# Substitutions in a minibinder against polyketide cyclase

Target, polyketide cyclase: MPQIAHFDLVSHWRLDAPVARVWRAITETEHWPRWWPGVVGVTRLNHGDESGVGRVQQITFRTGLGYRLHLVLEVTEVRREERLRAKAAGTLAGEGIWLMKQAAPDAGGHTDVTFVWRVTLPPGVLRWLAPVLGPVFRWNHRRVMRAGRMGLIQYLALMGG

Starting binder: NDDDDARDRRDAATDLFRQIVEKLRRDPEGAAHLSSISKETFLRLFALFMEPALDPDNDEAFNAARDFLNQ

Modelled complex:
């Protein structure tokens, strides 16, 4: 009987800000600790090419239980103000894509962001636990992204104000 | 009483995780998987489960664990 090998975790943000400002906030990951609750620090391990592809960074995230998690991300695709894709390696490997689009001015001029995180479960204990891990990952994803949205709204408002 | 309710939920969630580990140990393949992971990885799995299981506004992880045990 095949087990579920991955989970796609999707979040949507609507931000009252131009896409250029949203793009900058999301791509300048060294500044995430300023606005994203739970992000403790970001260390750049590799600069990548001129476009940012190949950039490698470690993000240190603190959970609600106080544990610190280190996530190493490599940027694999950059399309300015439209799409940012990165992959993570390790025990809980995954791939994330940020998609963003600014509405026309007569529709409000807000920026809609979609983030998709695909968690890939390796063979072994994690795949065996997939029925329990799915809800765990969805809970954590919702919590992290809700906090990020609220923090980014406040960050953008202060900079815009 | 809120402190007692929080303690009771923590104890129940911990017991659910223990039972999941026991279920895995009863199956030879599951036991082999458990023996292949480091103590650090095991503690991370425990923490990953406990955090959502302790959220009083979220029963999804708690119920999924209970359903898994009934399979």
């Amino acid at each position: 009987m095949p087990q579920i090998a991955h989970f796609d975790l999707v979040s949507h943000w609507r931000l009252d800000a131009p896409v250029a400002r949203v793009w900058r906030a999301i791509t300048e990951t060294e500044h995430w600790p300023r606005w994203w609750p739970g992000v403790v620090g970001v260390t750049r391990l590799n600069h990548g090419d001129e476009s940012g592809v190949g950039r490698v960074q470690q993000i240190t995230f603190r959970t609600g239980l106080g544990y610190r998690l280190h996530l190493v991300l490599e940027v694999t695709e950059v399309r300015r103000e439209e799409r940012l894709r990165a992959k993570a390696a390790g025990t809980l490997a995954g791939e994330g894509i940020w998609l963003m689009k600014q509405a026309a001015p007569d529709a409000g001029g807000h920026t809609d962001v979609t983030f998709v995180w695909r968690v890939t479960l390796p063979p072994g204990v994690l795949r065996w636990l997939a029925p329990v891990l799915g809800p765990v990952f969805r809970w954590n994803h919702r919590r992290v992204m809700r906090a990020g949205r609220m923090g980014l709204i406040q960050y953008l408002a202060l900079m815009g104000g | 009483n809120d402190d007692d309710d929080a303690r009771d939920r923590r104890d129940a969630a911990t017991d659910l995780f223990r039972q999941i580990v026991e279920k895995l140990r009863r199956d030879p393949e599951g036991a082999a998987h458990l023996s292949s992971i480091s103590k650090e990885t095991f503690l991370r799995l425990f923490a990953l489960f406990m955090e959502p299981a302790l959220d009083p506004d979220n029963d999804e992880a708690f119920n999924a664990a209970r359903d898994f045990l009934n399979q």

All structures and binding effects here are computed, not measured.

## 1. P52L

P52L is predicted to weaken binding, so the starting binder remains the template, the best design so far. Its Pro52, in helix 3, rests against target Val136 and Trp139. The mutant cannot be placed reliably, perhaps because leucine is too bulky here.

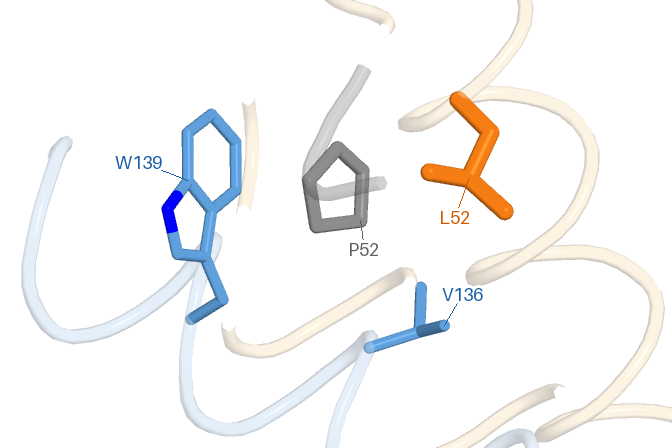
P52L overlaid on the template's pose, with the old side chain gray, the new one orange and target Val136 and Trp139 blue. Each close-up shows one of several predicted models, with close polar atoms joined by dashes; only those that persist from model to model count as bonds in the text.

## 2. H33F, R44E, L48F

Computed binding goes up with H33F, R44E and L48F, and this mutant becomes the template. In binder helix 2, Phe33 meets target Val125 and Leu126, where histidine met Gly124, Val125 and Trp128. In helix 3, Glu44 replaces an arginine with no stable partner, touching target Leu69 and hydrogen-bonding to Thr91. Binder Leu48 only grazed target Val136, whereas Phe48 contacts Leu69, Val136, Phe137 and Asn140, with a backbone hydrogen bond to Asn140. Any of these substitutions could supply the gain.

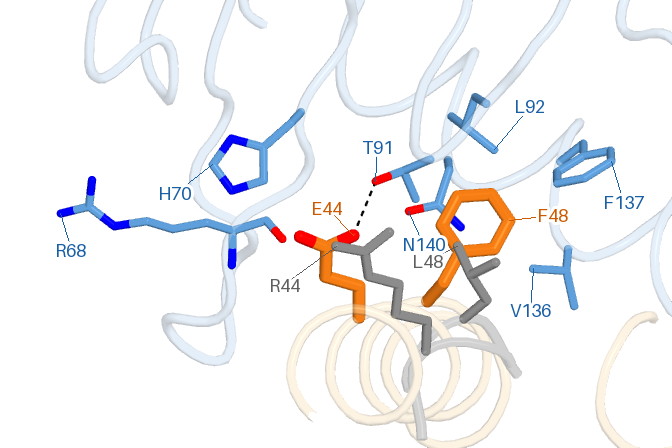
L48F and R44E with target Thr91, Val136, Phe137 and Asn140.

## 3. E51D

E51D is expected to reduce affinity and is dropped. Binder Glu51, in helix 3, hydrogen-bonds to target Thr63 and the backbone of Gly64 and Leu65, and forms a salt bridge with Arg143. Aspartate keeps the charge but gives no dependable pose, suggesting that this network needs glutamate's reach.

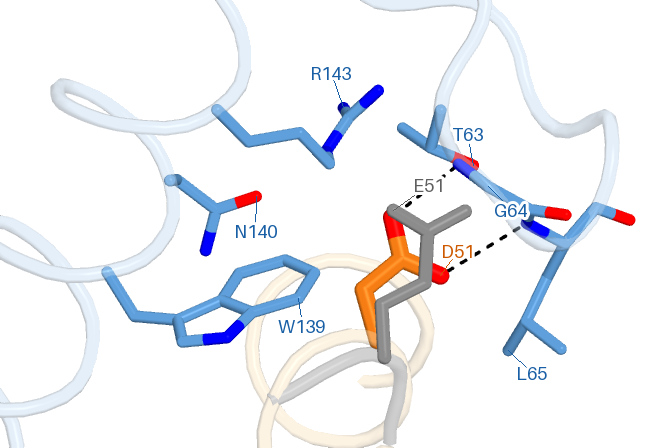
E51D with target Thr63, Gly64, Leu65 and Arg143.

## 4. D27S

The D27S mutant is predicted to bind far better and takes over as template. This binder loop position only brushes target Trp128 before and after, and binder Glu51 loses its hydrogen bond to target Thr63, so the contacts do not explain the gain. Removing a charge beside a hydrophobic surface may help.

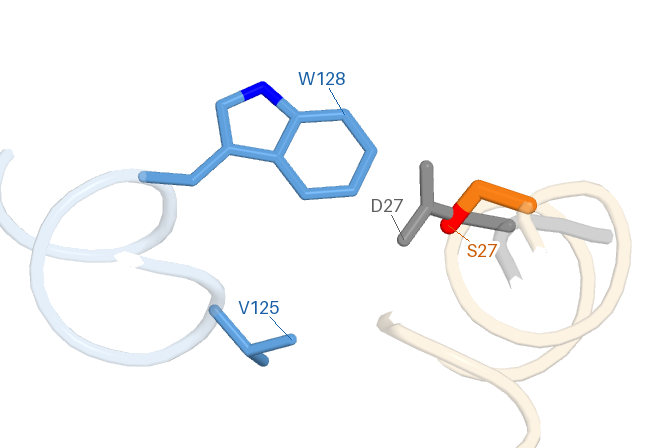
D27S near target Val125 and Trp128.

## 5. L43W, F48L

Together, L43W and F48L are predicted to strengthen binding greatly, and both helix 3 substitutions are kept. Binder Leu43 lay against target Tyr67, but Trp43 has no consistent contact. The restored Leu48 gives up target Val136 while retaining Leu69, Phe137 and Asn140. Meanwhile, binder Phe46 gains target Tyr67, Ala47 gains target Leu69, and Glu51 recovers its bond to target Thr63. The helix may seat better, though neither substitution can be credited alone.

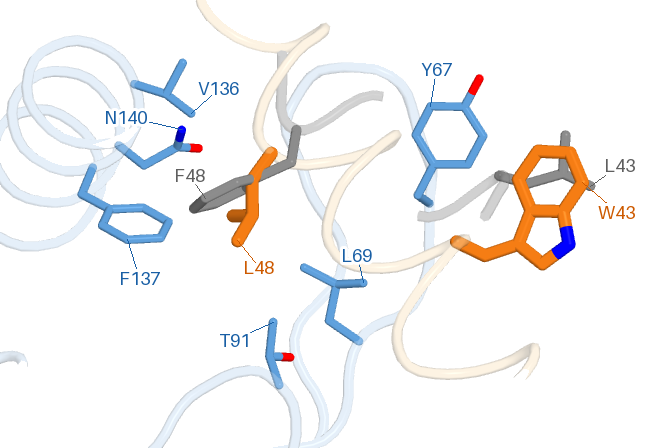
F48L and L43W with target Tyr67, Leu69, Phe137 and Asn140.

## 6. E29R, F49L, N58H

With E29R, F49L and N58H, computed binding goes down sharply, and the template stands. Binder position 29, in helix 2, remains peripheral, while loop residue His58 sits closer to target Trp139. In helix 3, Leu49 meets target Val136 instead of Val132, and Ala47, Leu48 and Leu54 lose some packing. Removing the aromatic ring may shift the helix, but that effect is not isolated.

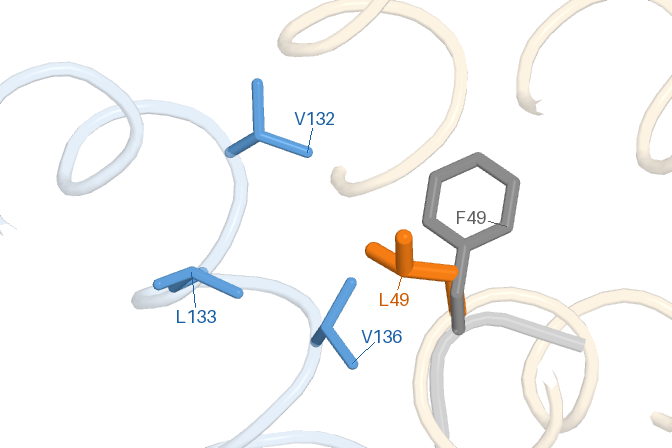
F49L with target Val132, Leu133 and Val136.

## 7. L24R, F33L

L24R with F33L is expected to reduce affinity severely, so neither is kept. Binder Leu24, in helix 1, covers target Val125 and Trp128, while Phe33 covers target Val125 and Leu126. No reliable complex emerges for the mutant. A charge on this greasy patch, a smaller side chain at 33, or both could be responsible.

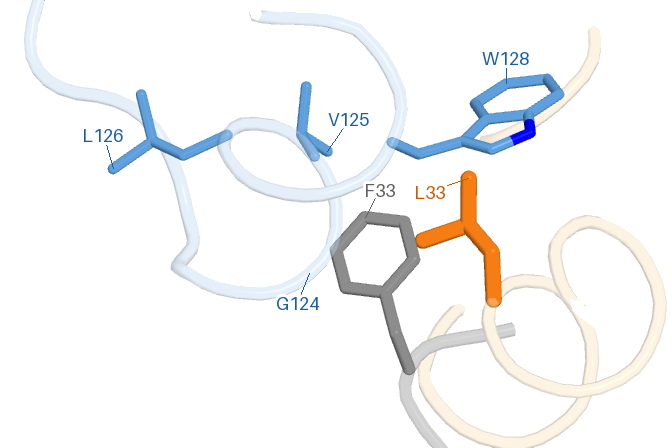
F33L with target Gly124, Val125, Leu126 and Trp128.

## 8. F33M, A47M, A64L

The mutant carrying F33M, A47M and A64L is predicted to bind far worse and is set aside. Besides removing the binder's Phe33 ring, it enlarges Ala47, which sits against target Tyr67 and Leu69, and helix 4's Ala64, which skims target Pro131, Val132 and Pro135. Crowding is plausible, but the pose is too uncertain to tell.

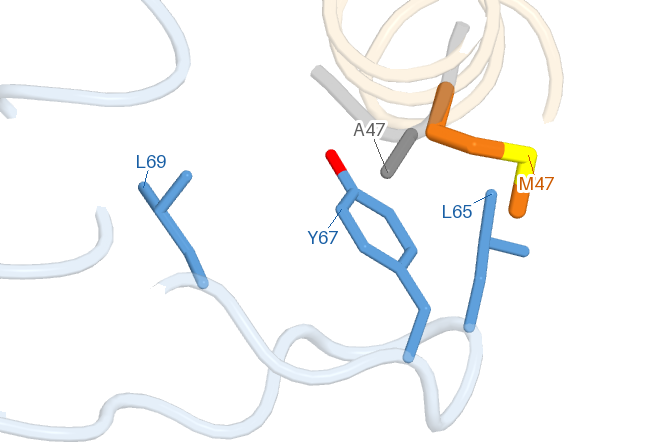
A47M with target Leu65, Tyr67 and Leu69.

## 9. I20R, E44R, L45Q

Combining I20R, E44R and L45Q is predicted to weaken binding greatly, leaving the template unchanged. Binder Ile20, in helix 1, lightly contacts target Leu129 and Val132. In helix 3, Glu44 rests on target Leu69 and Leu45 grazes target Leu92 and Leu133. The mutant has no trustworthy pose, possibly because it both reverses a charge and makes hydrophobic positions polar.

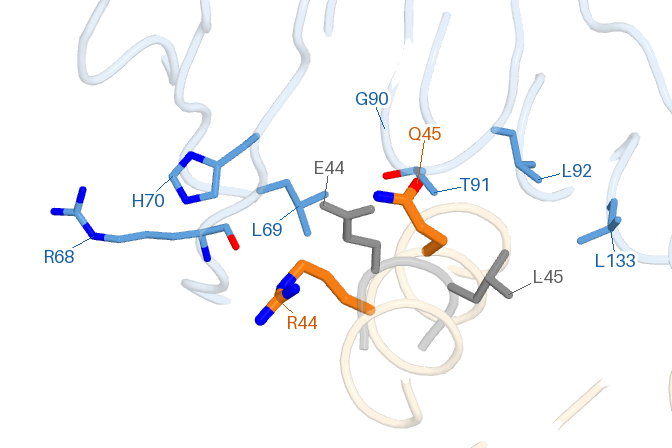
L45Q and E44R overlaid on the template's pose, near target Leu69, Thr91, Leu92 and Leu133.

## 10. P52A, A61P

Computed binding goes down for P52A plus A61P, and neither is retained. Binder Ala52 keeps target Trp139 and adds Val136, while Pro61, in helix 4, keeps target Pro135 but loses Val136. Binder Ala47 and Phe49 also lose contacts. Proline constrains the backbone, so removing or adding it may alter how the helices sit.

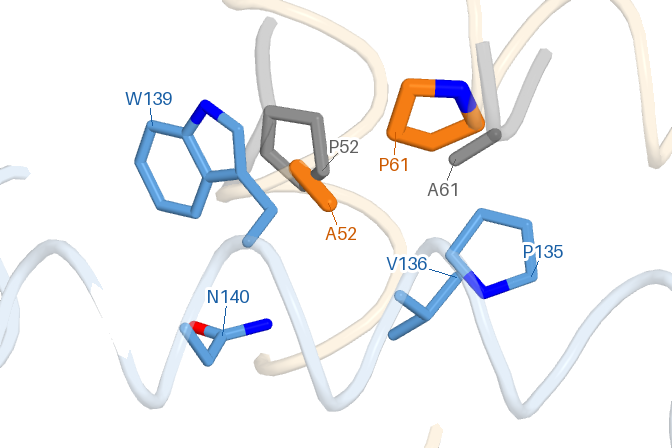
A61P and P52A with target Pro135, Val136 and Trp139.

## 11. F33L, F68L

F33L and F68L together are expected to reduce affinity substantially, so the template keeps both phenylalanines. Binder Leu33 holds target Leu126 but loses Val125. Leu68, in helix 4, still reaches target Trp128, Leu129 and Val132. Leucine probably covers this hydrophobic surface less fully, though each position's share is unknown.

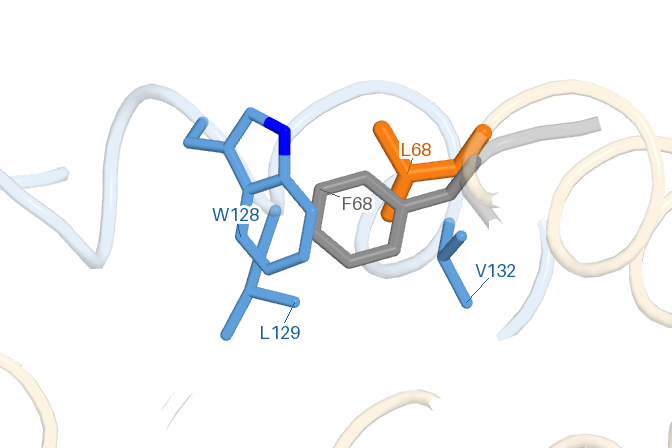
F68L with target Trp128, Leu129 and Val132.

## 12. E44Y

On its own, E44Y is predicted to weaken binding markedly and is discarded. Binder Tyr44 keeps glutamate's contact with target Leu69 and adds Thr63. However, binder Phe46 loses target Tyr67, and Ala47 and Leu48 both lose target Leu69. The large ring seems to gain its contact by displacing its helix 3 neighbours.

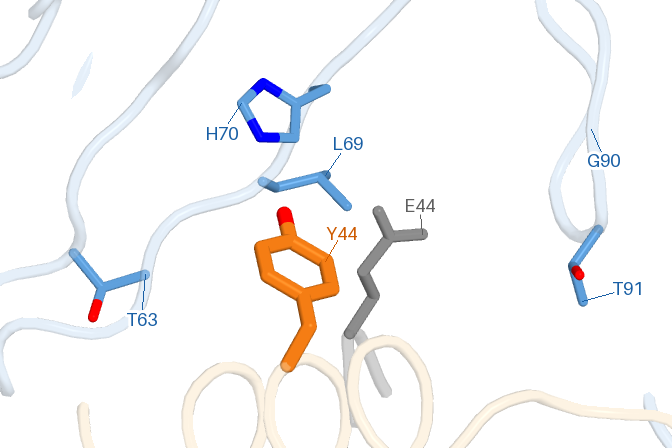
E44Y with target Thr63, Leu69 and Thr91.

## 13. E29Q, L54K, E60K

Computed binding drops steeply with E29Q, L54K and E60K, and none is carried forward. Binder Gln29 gains target Trp128, but Lys54, in helix 3, loses leucine's packing against target Trp139 and Arg143. Lys60, in helix 4, forfeits the salt bridge to target Arg138. Lysines likely suit this arginine-rich stretch poorly, although neither is tested alone.

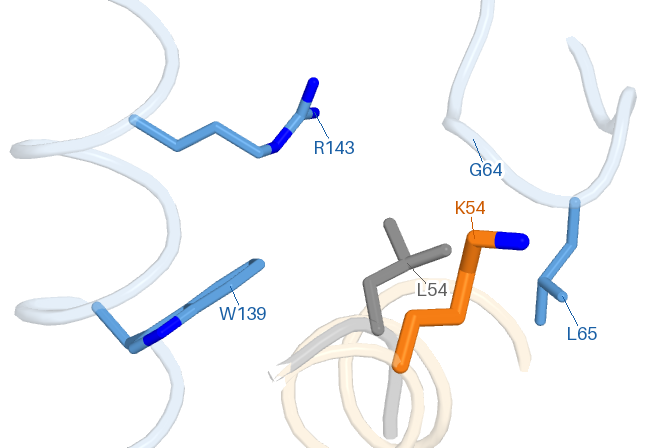
L54K with target Gly64, Leu65, Trp139 and Arg143.

## 14. I20Y, A64Y

With I20Y and A64Y, the mutant is predicted to bind much worse, and the template stays. Binder Ile20 and Ala64 both make glancing contact around target Val132. The mutant finds no convincing placement, suggesting that light contact need not mean room for an aromatic ring.

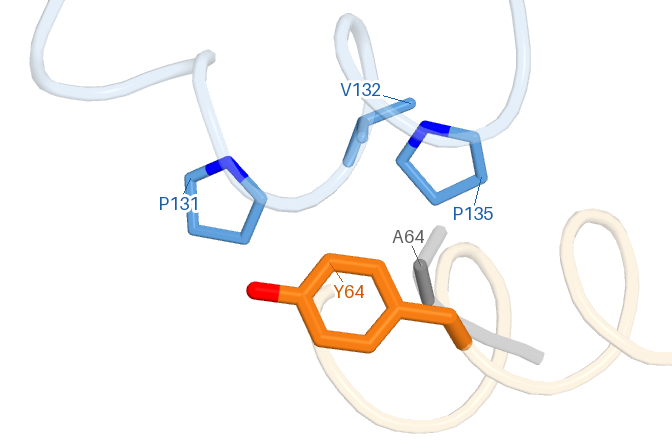
A64Y overlaid on the template's pose, near target Pro131, Val132 and Pro135.

## 15. E51R, A61V

A large loss of affinity is expected from E51R with A61V, so both are dropped. Binder Val61 contacts target Pro135 and Val136 just as alanine does. Arg51 trades glutamate's hydrogen bonds for bonding to the target's Thr63 backbone, and brings positive charge near Arg143. Position 51 is therefore the likelier cause, consistent with its sensitivity to E51D.

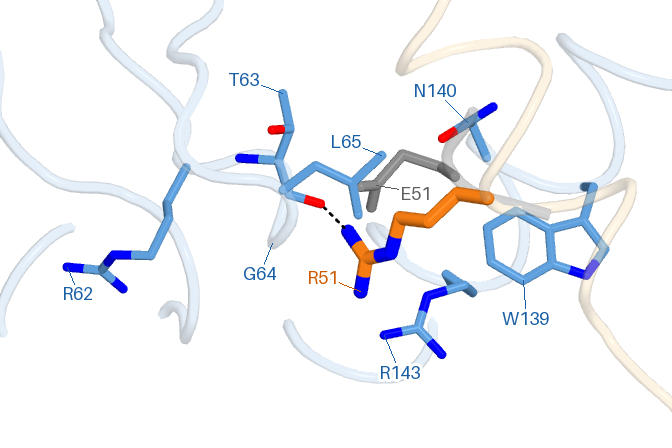
E51R with target Thr63, Leu65, Trp139 and Arg143.

## 16. I20R

I20R alone is predicted to weaken binding greatly and is not kept. Binder Ile20 only skims target Leu129 and Val132, yet arginine leaves no reliable pose. It may bury a charge or disturb the binder's own core, and could by itself account for mutant 9.

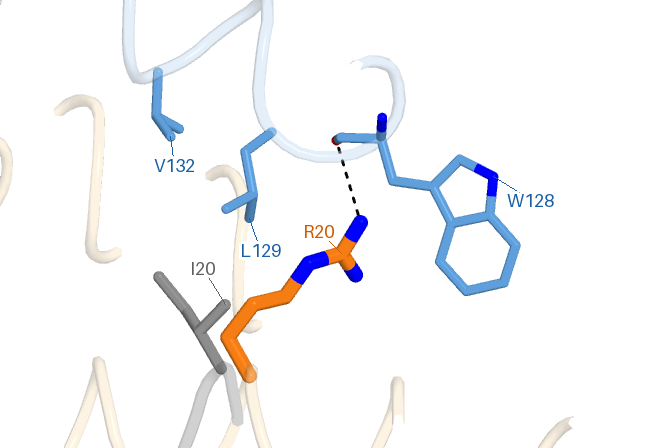
I20R with target Trp128, Leu129 and Val132.

## What this target wants from a binder

Mutant 5 is the best overall and is predicted to bind far better than the start, with a confidently modelled interface. It carries D27S, H33F, L43W and R44E, with position 48 back to leucine.

Final binder: NDDDDARDRRDAATDLFRQIVEKLRRSPEGAAFLSSISKETFWELFALFMEPALDPDNDEAFNAARDFLNQ

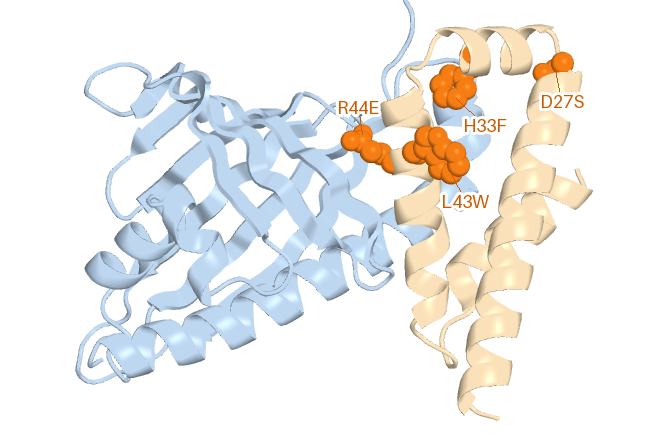
The whole final complex, with the target pale blue, the binder pale orange and side chains that differ from the start as orange spheres.

The predictions favor hydrophobic cover for the target helix from Val125 to Val132, supplied by binder Leu24, Phe33, Phe49 and Phe68. Binder Glu44, Phe46, Ala47 and Leu48 seat helix 3 on target Tyr67 and Leu69, while Pro52 and Leu54 lie against target Trp139. The favored polar anchors are binder Glu51, long enough to hydrogen-bond to target Thr63 through Leu65, and Glu60, paired with target Arg138. Serine is preferred to aspartate at binder position 27, despite minimal contact.

In the binder, the predictions disfavor arginine at 20, tyrosine at 44, aspartate at 51 and leucine at 52. Less directly, the combined mutants argue for keeping alanine at 47, 61 and 64, preserving the rings at 33, 49 and 68, and avoiding positive charge opposite the target's arginines.